# Reading a Binding Site: A Minibinder Against MepB

Target, MepB protein from Vagococcus (the sequence may be one domain of it): MQNKITERLAKLSKELNKSIDIVKFEKQNEEYAGAIIELSGVLTRYRLAKVTPKKVGLFVAFWEKDSQNKNKPYDLDRSPDYLMIEVEEEKNRGLFLFDQSVLKTKGIYSTANSKGKMAIRVYPEWSHDLNKQATQTQKWQLNYFNSFTIK

Starting binder, a 73-residue minibinder: MDLEEVEFKLIEIAQKYGEPDIEYLKKVLGDDPEAREEMIKMLKAELEREDLDDFTREGVEIVLKAVEELSQQ

Folding the sequences together gives this model.
Amino acid sequence: MQNKITERLAKLSKELNKSIDIVKFEKQNEEYAGAIIELSGVLTRYRLAKVTPKKVGLFVAFWEKDSQNKNKPYDLDRSPDYLMIEVEEEKNRGLFLFDQSVLKTKGIYSTANSKGKMAIRVYPEWSHDLNKQATQTQKWQLNYFNSFTIK
Amino acid sequence: MDLEEVEFKLIEIAQKYGEPDIEYLKKVLGDDPEAREEMIKMLKAELEREDLDDFTREGVEIVLKAVEELSQQ
């Protein structure tokens, strides 16, 4: 699994024309290619989201074990500057690059006043036929989205 | 059995696929009515949380319905 993650990040580095260095793998999230990287020197958490049957959008998880071996969301103040989520569905590819401000505002990472999330669904620009909730989620997520779709 | 870990996995699958993992549910809770009753209490407590978002609520509701249906059989 780690070799596949390394190969994928090498491809992404070329596509972005940015250096990517792997700092460590986040093994508890290996299903989503979990890693901490430096994206042109900026510390970034990386995930590859999954296409799921029968449900629009892509699913991704980001959680860790606490000292009691219990699952918990990541903490904002101990997390990298960015959360990068790569998406690929058929011919379409892209990424979401979420900064600390939106990770706080949308309650994705934990703060003193808010418990974060351990998973989300992301909706790239090509996701269609969304219900009202998913449409609202896509609307804000697309502010952080860039497509690599070749055409 | 760590019911918190079971709850996490059940909710994650429901969030991921939009439907319950009936096979896993029966495997871990099918022969344990006390565990099922405790799971129901845990899931209902989650639904009462003030900070519960719609995405998490959907997954919890899917799992709760499945556990309740299993307990009625």

## The site

The target offers a small greasy patch in a strongly basic setting. Phe59, Ala61, Ala119 and Ile120 lie on its strands, with Trp63 and Met118 in nearby loops. Around them are many lysines, among them Lys50, Lys54, Lys55, Lys65, Lys70, Lys115 and Lys117. Glu31 is a rare acidic spot, and Gln133 sits on a helix.

The starting binder meets this surface mainly with helix 1 and helix 4. On helix 1, its Glu4 and Glu5 pair with target Lys70 and Lys65, its Phe8 packs against Trp63, Asn71 and Met118, and its Glu12, Gln15 and Lys16 lie along Phe59. On helix 4, its Phe55 covers Phe59, Ala119 and Ile120, while its Glu58 pairs with Lys55.

All structures and binding effects here are computed; none has been measured. Each step below is compared with the working design, the best predicted so far.

## Helix 1 over Phe59, and the start of helix 4

Step 1. What happens if the binder takes Gln15→Met and Tyr17→Lys together? In the working design, Gln15 packs on target Phe59 and Tyr17 on Thr52 and Pro53.

Result: the pair is predicted to be deleterious, and the working design stays as it is. The model does not place the new side chains reliably, so their contacts cannot be read. One possible reason is charge: Lys17 adds a positive group beside a lysine-rich surface. The step cannot say which substitution does the harm.

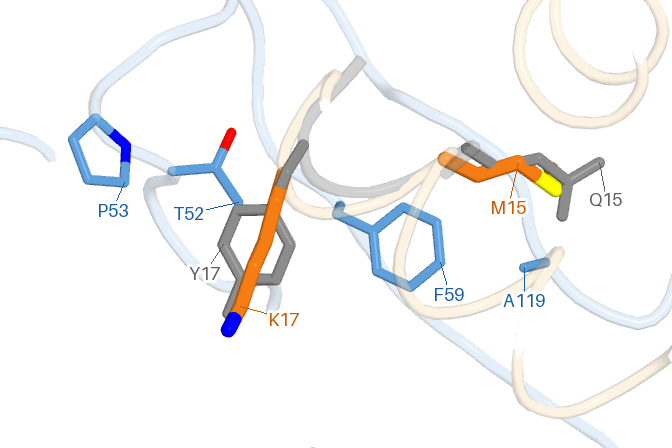
Gln15→Met and Tyr17→Lys on the binder, with the old side chains gray, the new ones orange, and target Thr52, Pro53, Phe59 and Ala119 blue. Only one of the repeated predictions is pictured each time, with dashes for its possible hydrogen bonds; a bond that most other predictions lack is treated as absent in the text.

Step 2. Can tyrosine serve at two binder positions at once, through Lys16→Tyr and Phe55→Tyr?

Result: this is computed to be unfavorable, and neither substitution is kept. Lys16 starts with a salt bridge to target Glu31, a hydrogen bond to Tyr32 and packing on Thr52 and Phe59. Tyrosine cannot supply the positive charge for Glu31, which may be part of the cost. Phe55 starts on Phe59, Ala119 and Ile120. No dependable new contacts are available for either tyrosine, and the two effects remain entangled.

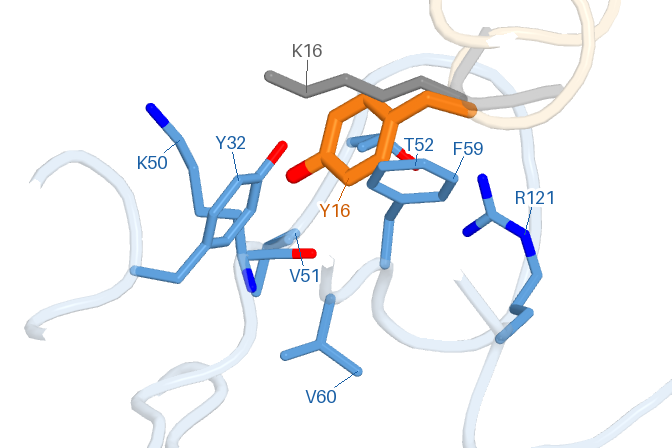
Lys16→Tyr laid onto the earlier design's pose, near target Tyr32, Lys50, Val51, Thr52, Phe59, Val60 and Arg121.

Step 3. Does more aromatic surface help, with Gln15→Trp and Asp53→Trp on the binder?

Result: the double substitution is predicted to be deleterious, so the working design is unchanged. Asp53 begins in a salt bridge with target Lys117, and an uncharged tryptophan cannot keep it; that loss may contribute. At position 15, a much bulkier side chain replaces one that already packs on Phe59. The modelled pose is too uncertain to show where either tryptophan settles.

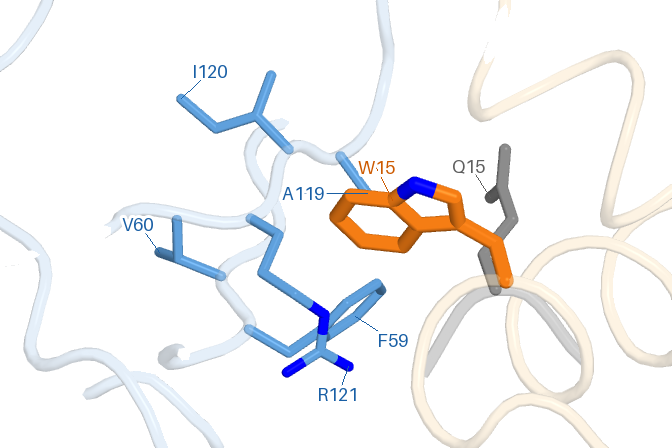
Gln15→Trp laid onto the earlier design's pose, near target Phe59, Val60, Ala119, Ile120 and Arg121.

Step 4. What if the binder's charge pattern shifts, with Gln15→Asp and Asp54→Gln?

Result: the pair is computed to be strongly unfavorable, and both residues revert. Gln15 packs on target Phe59, and its backbone hydrogen-bonds to Arg121; Asp54 packs on Gln133. Placing a short, charged aspartate against the greasy face of Phe59 is a plausible problem. Still, the new arrangement is not resolved, and the share owed to Gln54 is unknown.

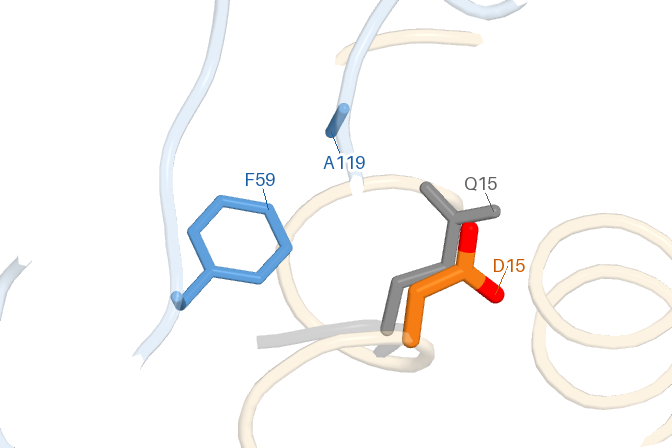
Gln15→Asp laid onto the earlier design's pose, near target Phe59 and Ala119.

Step 5. Can the start of helix 4 become more neutral and more polar, through Asp53→Asn and Phe55→Tyr?

Result: it is predicted to be deleterious, and the working design carries on without either change. Asparagine is close to aspartate in size but has no charge to offer target Lys117, so the lost salt bridge may matter. Tyr55 adds a hydroxyl where Phe55 had covered Phe59, Ala119 and Ile120. With no trustworthy placement for the new residues, the two cannot be ranked.

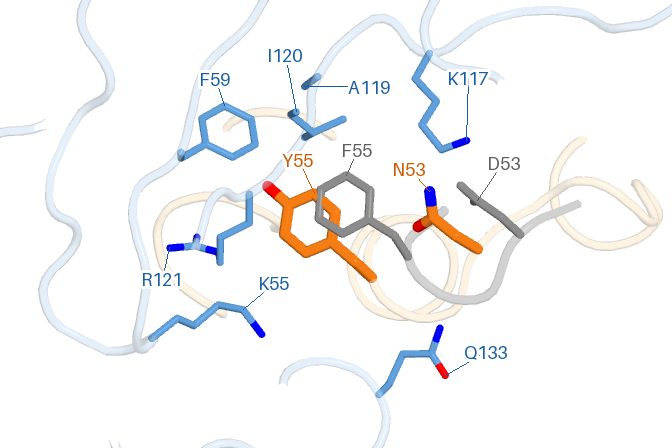
Phe55→Tyr and Asp53→Asn on the binder, near target Lys55, Phe59, Lys117, Ala119, Ile120, Arg121 and Gln133.

## The acidic start of helix 1

Step 6. Does the binder need its acids here, or will Glu4→Val and Glu5→Arg do?

Result: the double substitution is computed to be unfavorable, and both glutamates remain. Glu4 pairs with target Lys70; Glu5 pairs with Lys65 and hydrogen-bonds to Asn71. Valine removes one negative charge, and arginine reverses the other in front of lysines, so lost attraction is a likely reason. The model does not settle on clear contacts for the replacements.

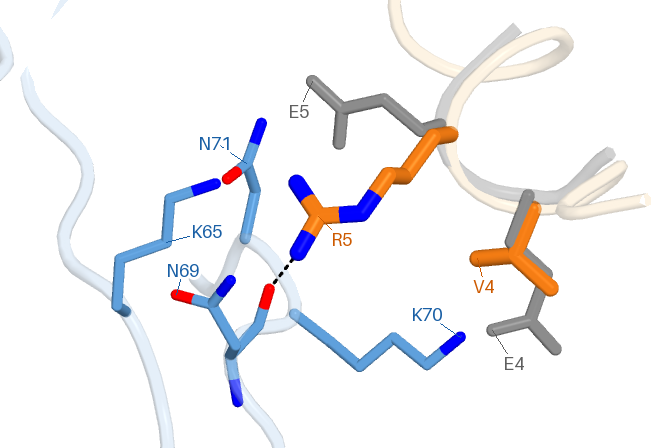
Glu5→Arg and Glu4→Val on the binder, near target Lys65, Asn69, Lys70 and Asn71.

## The middle and end of helix 1

Step 7. What if an acid leaves the greasy patch and another appears further along, with Glu12→Met and Tyr17→Glu?

Result: the pair is predicted to be beneficial, and both substitutions enter the working design. Glu12 had packed only on target Phe59; Met12 reaches Phe59, Ala61, Met118 and Ala119. Tyr17 gives up its packing on Thr52 and Pro53, and Glu17 makes only slight contact with Lys54 and Lys55. The binder's Lys16 also loses its hydrogen bond to Tyr32. A nonpolar side chain on a nonpolar patch is a reasonable explanation, though Glu17 may help too.

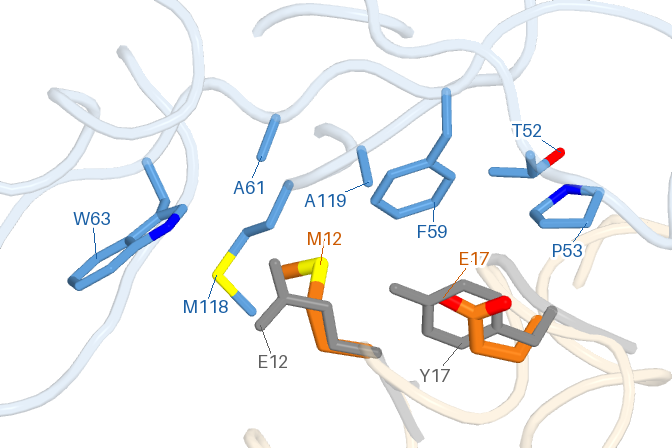
Glu12→Met and Tyr17→Glu on the binder, near target Thr52, Pro53, Phe59, Ala61, Trp63, Met118 and Ala119.

Step 8. Would a hydroxyl on the binder's Phe8 be useful? The single substitution is Phe8→Tyr.

Result: it is computed to be strongly unfavorable, and Phe8 stays. Tyr8 still packs on target Trp63, Asn71 and Met118, and even gains a hydrogen bond to Trp63. Meanwhile the binder's Met12 loses its packing on Met118 and Ala119. That disturbance may contribute, but the contacts do not fully account for so large a drop.

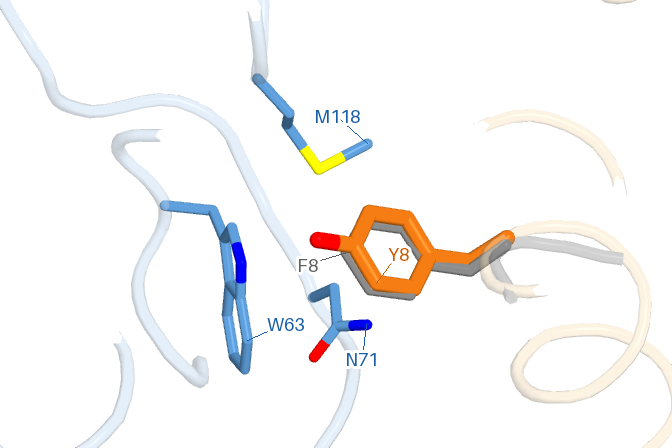
Phe8→Tyr on the binder, near target Trp63, Asn71 and Met118.

Step 9. Is a larger aromatic better at the same place, with Phe8→Trp?

Result: the substitution is predicted to be deleterious, and phenylalanine is retained. Trp8 packs on the same three target residues, Trp63, Asn71 and Met118. The recorded loss is next door, where the binder's Glu5 no longer hydrogen-bonds to Asn71. The extra bulk may crowd that neighbor.

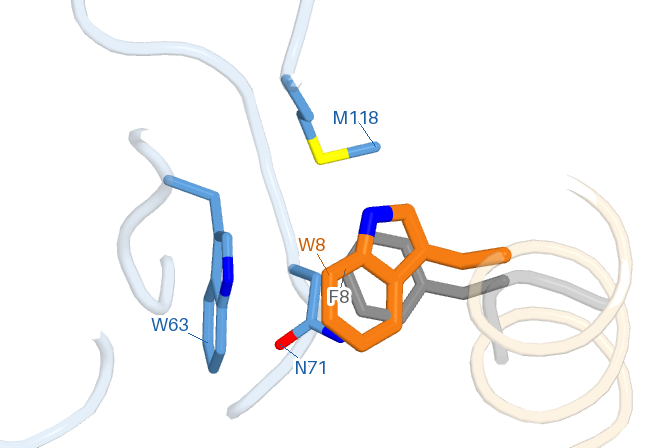
Phe8→Trp on the binder, near target Trp63, Asn71 and Met118.

Step 10. Can the loop after helix 1 do more work if Gly18→Asn gives it a side chain?

Result: this is computed to be unfavorable, so Gly18 remains. Glycine has only a light contact with target Lys55, while Asn18 packs on it. Elsewhere, the binder's Met12 loses its contact with Met118. The new contact evidently does not pay for itself in the prediction, and the contact changes leave the reason unclear.

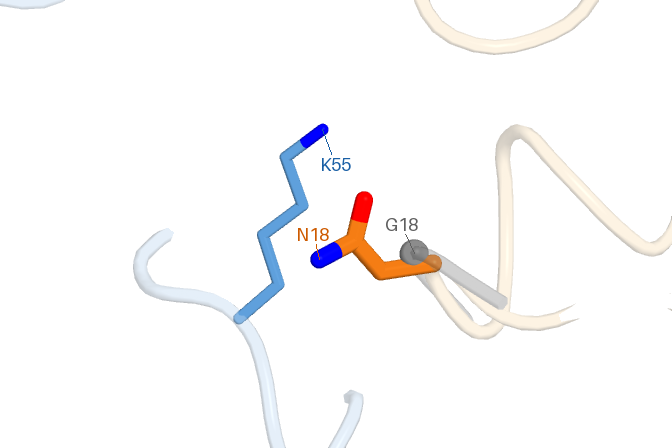
Gly18→Asn on the binder, near target Lys55.

## Helix 4 and the outward-facing positions

Step 11. What do Ile22→Lys and Phe55→Leu do together on the binder?

Result: they are predicted to be beneficial, and both join the working design. Residue 22 has no steady target contact before or after, so any help from Lys22 would be indirect. Phe55 had packed on Phe59, Ala119 and Ile120; Leu55 packs instead on Ile120 and Arg121. The binder's Asp54 gains a hydrogen bond to Gln133. The smaller leucine may allow a better local fit, but the step does not separate its effect from that of Lys22.

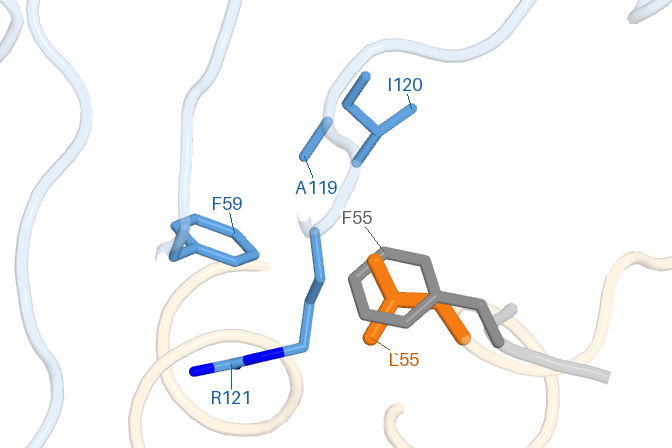
Phe55→Leu on the binder, near target Phe59, Ala119, Ile120 and Arg121.

Step 12. Does a proline away from the interface matter? The substitution is Pro33→Ala in helix 3.

Result: it is predicted to be neutral, and the working design keeps Pro33. Neither residue has a steady contact with the target, which fits the lack of a clear effect.

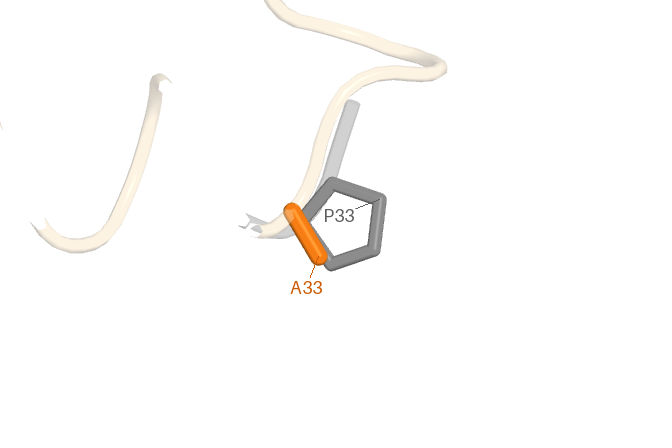
Pro33→Ala on the binder, with no target residue close enough to be drawn.

## Positions 15 and 16 on helix 1

Step 13. Can a shorter, ring-bearing side chain replace the binder's lysine in Lys16→His?

Result: the substitution is computed to be unfavorable, and Lys16 stays. His16 keeps the packing on target Thr52 and Phe59 and the backbone hydrogen bond to Arg121. What disappears is the salt bridge to Glu31. Losing that charge pairing is the likeliest reason, even though Lys16 also sits near the like-charged Lys50.

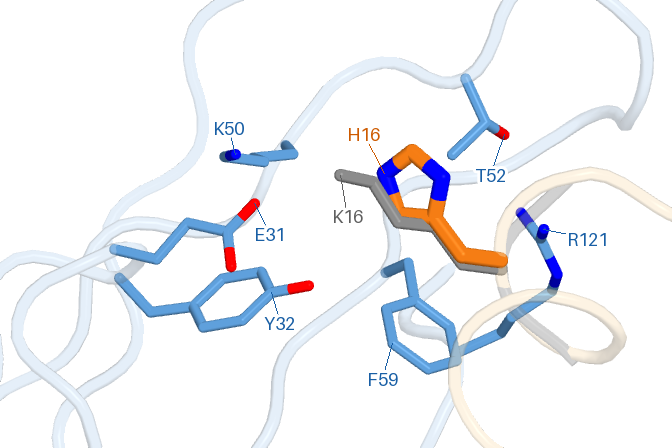
Lys16→His on the binder, near target Glu31, Tyr32, Lys50, Thr52, Phe59 and Arg121.

Step 14. How does Gln15→Met behave on its own, in the present working design?

Result: it is predicted to be beneficial, and Met15 is carried forward. Both residues pack on target Phe59, but the backbone hydrogen bond from position 15 to Arg121 is no longer seen, and the binder's Met12 loses contact with Ala61. A nonpolar side chain may simply suit Phe59 better than a polar amide, enough to outweigh those losses.

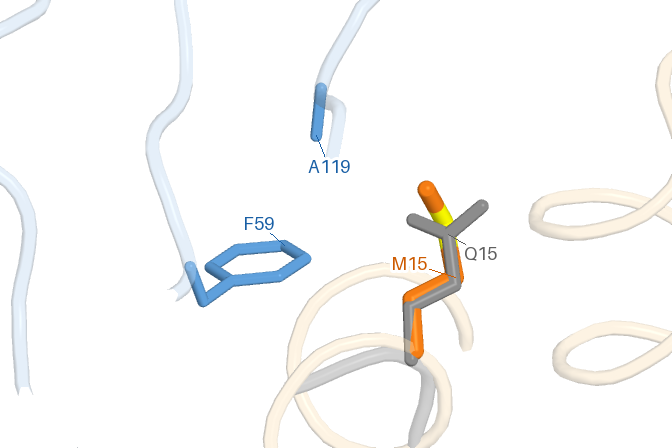
Gln15→Met on the binder, near target Phe59 and Ala119.

Step 15. Does tyrosine fit position 16 now, with Lys16→Tyr accompanied by Asp54→Glu?

Result: the pair is computed to be unfavorable, and neither substitution is adopted. Tyr16 packs on target Lys50, Thr52 and Phe59, and its side chain hydrogen-bonds to the backbone of Val51. It gives up the salt bridge to Glu31, a plausible cost. Glu54 keeps both the hydrogen bond and the packing that Asp54 had with Gln133. The binder's Leu55 gains Phe59 but loses Arg121. The two substitutions cannot be scored apart.

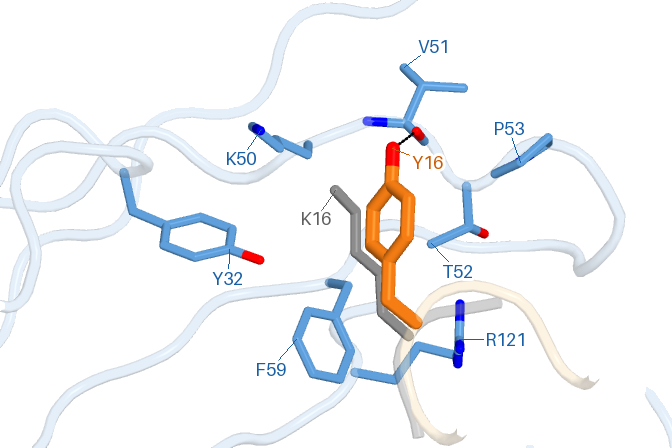
Lys16→Tyr on the binder, near target Tyr32, Lys50, Val51, Thr52, Pro53, Phe59 and Arg121.

## Helix 4 and the upper half of helix 1

Step 16. What follows from Glu4→Gln combined with Leu55→Phe?

Result: the combination is predicted to be strongly deleterious, and the working design keeps Glu4 and Leu55. Gln4 loses the salt bridge to target Lys70 and is left with only a faint contact. Phe55 packs on Phe59, Ile120 and Arg121, one residue more than leucine reaches. Yet the binder's Asp54 loses its hydrogen bond to Gln133, and its Glu58 loses the salt bridge to Lys55. Weakened charge pairing may explain much of the drop, without showing which substitution is chiefly responsible.

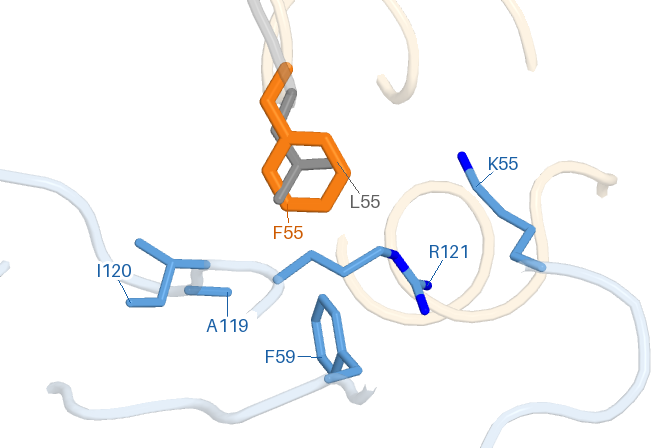
Leu55→Phe on the binder, near target Lys55, Phe59, Ala119, Ile120 and Arg121.

Step 17. Can polar, uncharged side chains stand in at two helix 1 positions, with Glu5→Gln and Met12→Asn?

Result: this is computed to be strongly unfavorable, and both residues revert. Glu5 has a salt bridge with target Lys65 and a hydrogen bond to Asn71; Met12 packs on Phe59 and Ala119. Glutamine lacks the charge, and asparagine is a small polar group facing a greasy patch, so either could hurt. The new contacts are not reliably modelled.

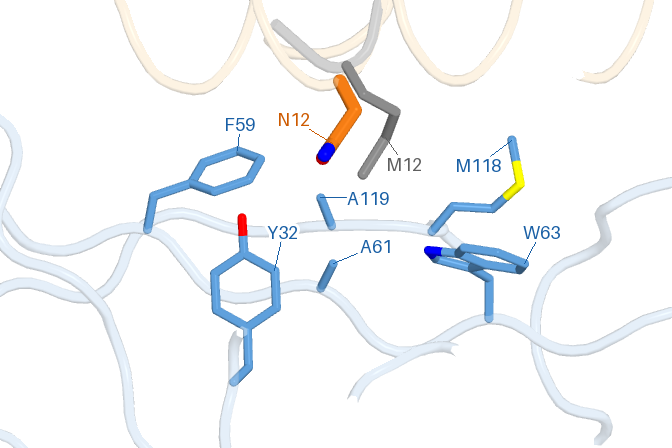
Met12→Asn on the binder, near target Tyr32, Phe59, Ala61, Trp63, Met118 and Ala119.

Step 18. What if Glu4→Gln is paired with Phe8→Arg?

Result: the pair is predicted to be strongly deleterious, and the working design stands. Gln4 hydrogen-bonds to target Lys70, and the binder's Asp2 gains a salt bridge to the same lysine. Arg8 still packs on Asn71 and Met118 but loses Trp63, while the binder's Glu5 loses both Lys65 and Asn71. Bringing a positive charge into this basic region is a likely part of the problem, although Gln4 may add to it.

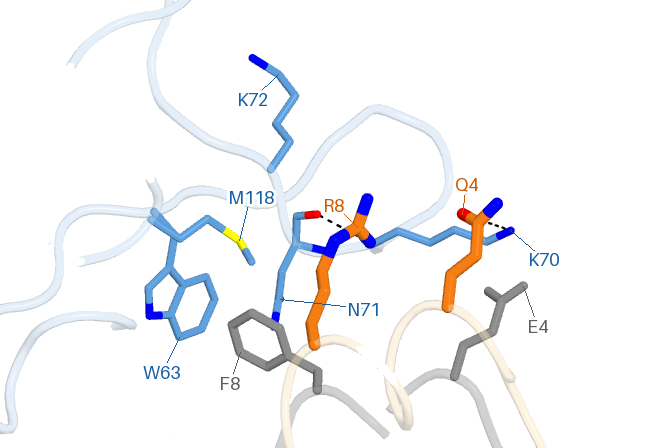
Phe8→Arg and Glu4→Gln on the binder, near target Trp63, Lys70, Asn71, Lys72 and Met118.

## The final design

The best design overall is the working design after step 14. It carries Glu12→Met, Gln15→Met, Tyr17→Glu, Ile22→Lys and Phe55→Leu, and its predicted gain over the start is large.

Final binder: MDLEEVEFKLIMIAMKEGEPDKEYLKKVLGDDPEAREEMIKMLKAELEREDLDDLTREGVEIVLKAVEELSQQ

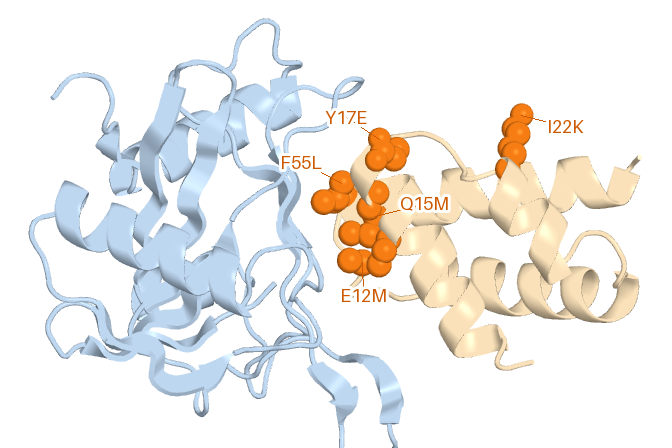
The whole final complex, with the target pale blue, the binder pale orange, and the side chains that differ from the start shown as orange spheres.

## What this target wants from a binder

The predictions favor a greasy stripe flanked by acids. On the binder's helix 1, Phe8 is the preferred side chain against target Trp63, Asn71 and Met118: tyrosine and tryptophan each do worse alone, and arginine does much worse in a pair. Position 12 suits methionine over Phe59 and Ala119, though its gain arrived together with Glu17. Position 15 also favors methionine, the clearest lesson here because it is tested alone; aspartate and tryptophan fare poorly there, but only in pairs.

Acids belong opposite the lysines. Keep Glu4 for Lys70, Glu5 for Lys65 and Asn71, and Glu58 for Lys55. Every replacement tried at positions 4 and 5 is unfavorable, always with a partner substitution, while position 58 is never varied. Asp53, near Lys117, is likewise best left alone. The exception to the acidic rule is Lys16, whose positive charge answers Glu31; histidine alone fails to replace it, and tyrosine fails in two pairs.

On helix 4, leucine at position 55 is the favored choice, with the caution that every test there includes a second substitution. Asp54 is worth keeping beside Gln133.

Avoid adding positive charge near the lysines, placing polar groups over Phe59, or assuming that a larger aromatic or an extra contact must help. In these predictions, a new contact often comes with the loss of a neighboring one.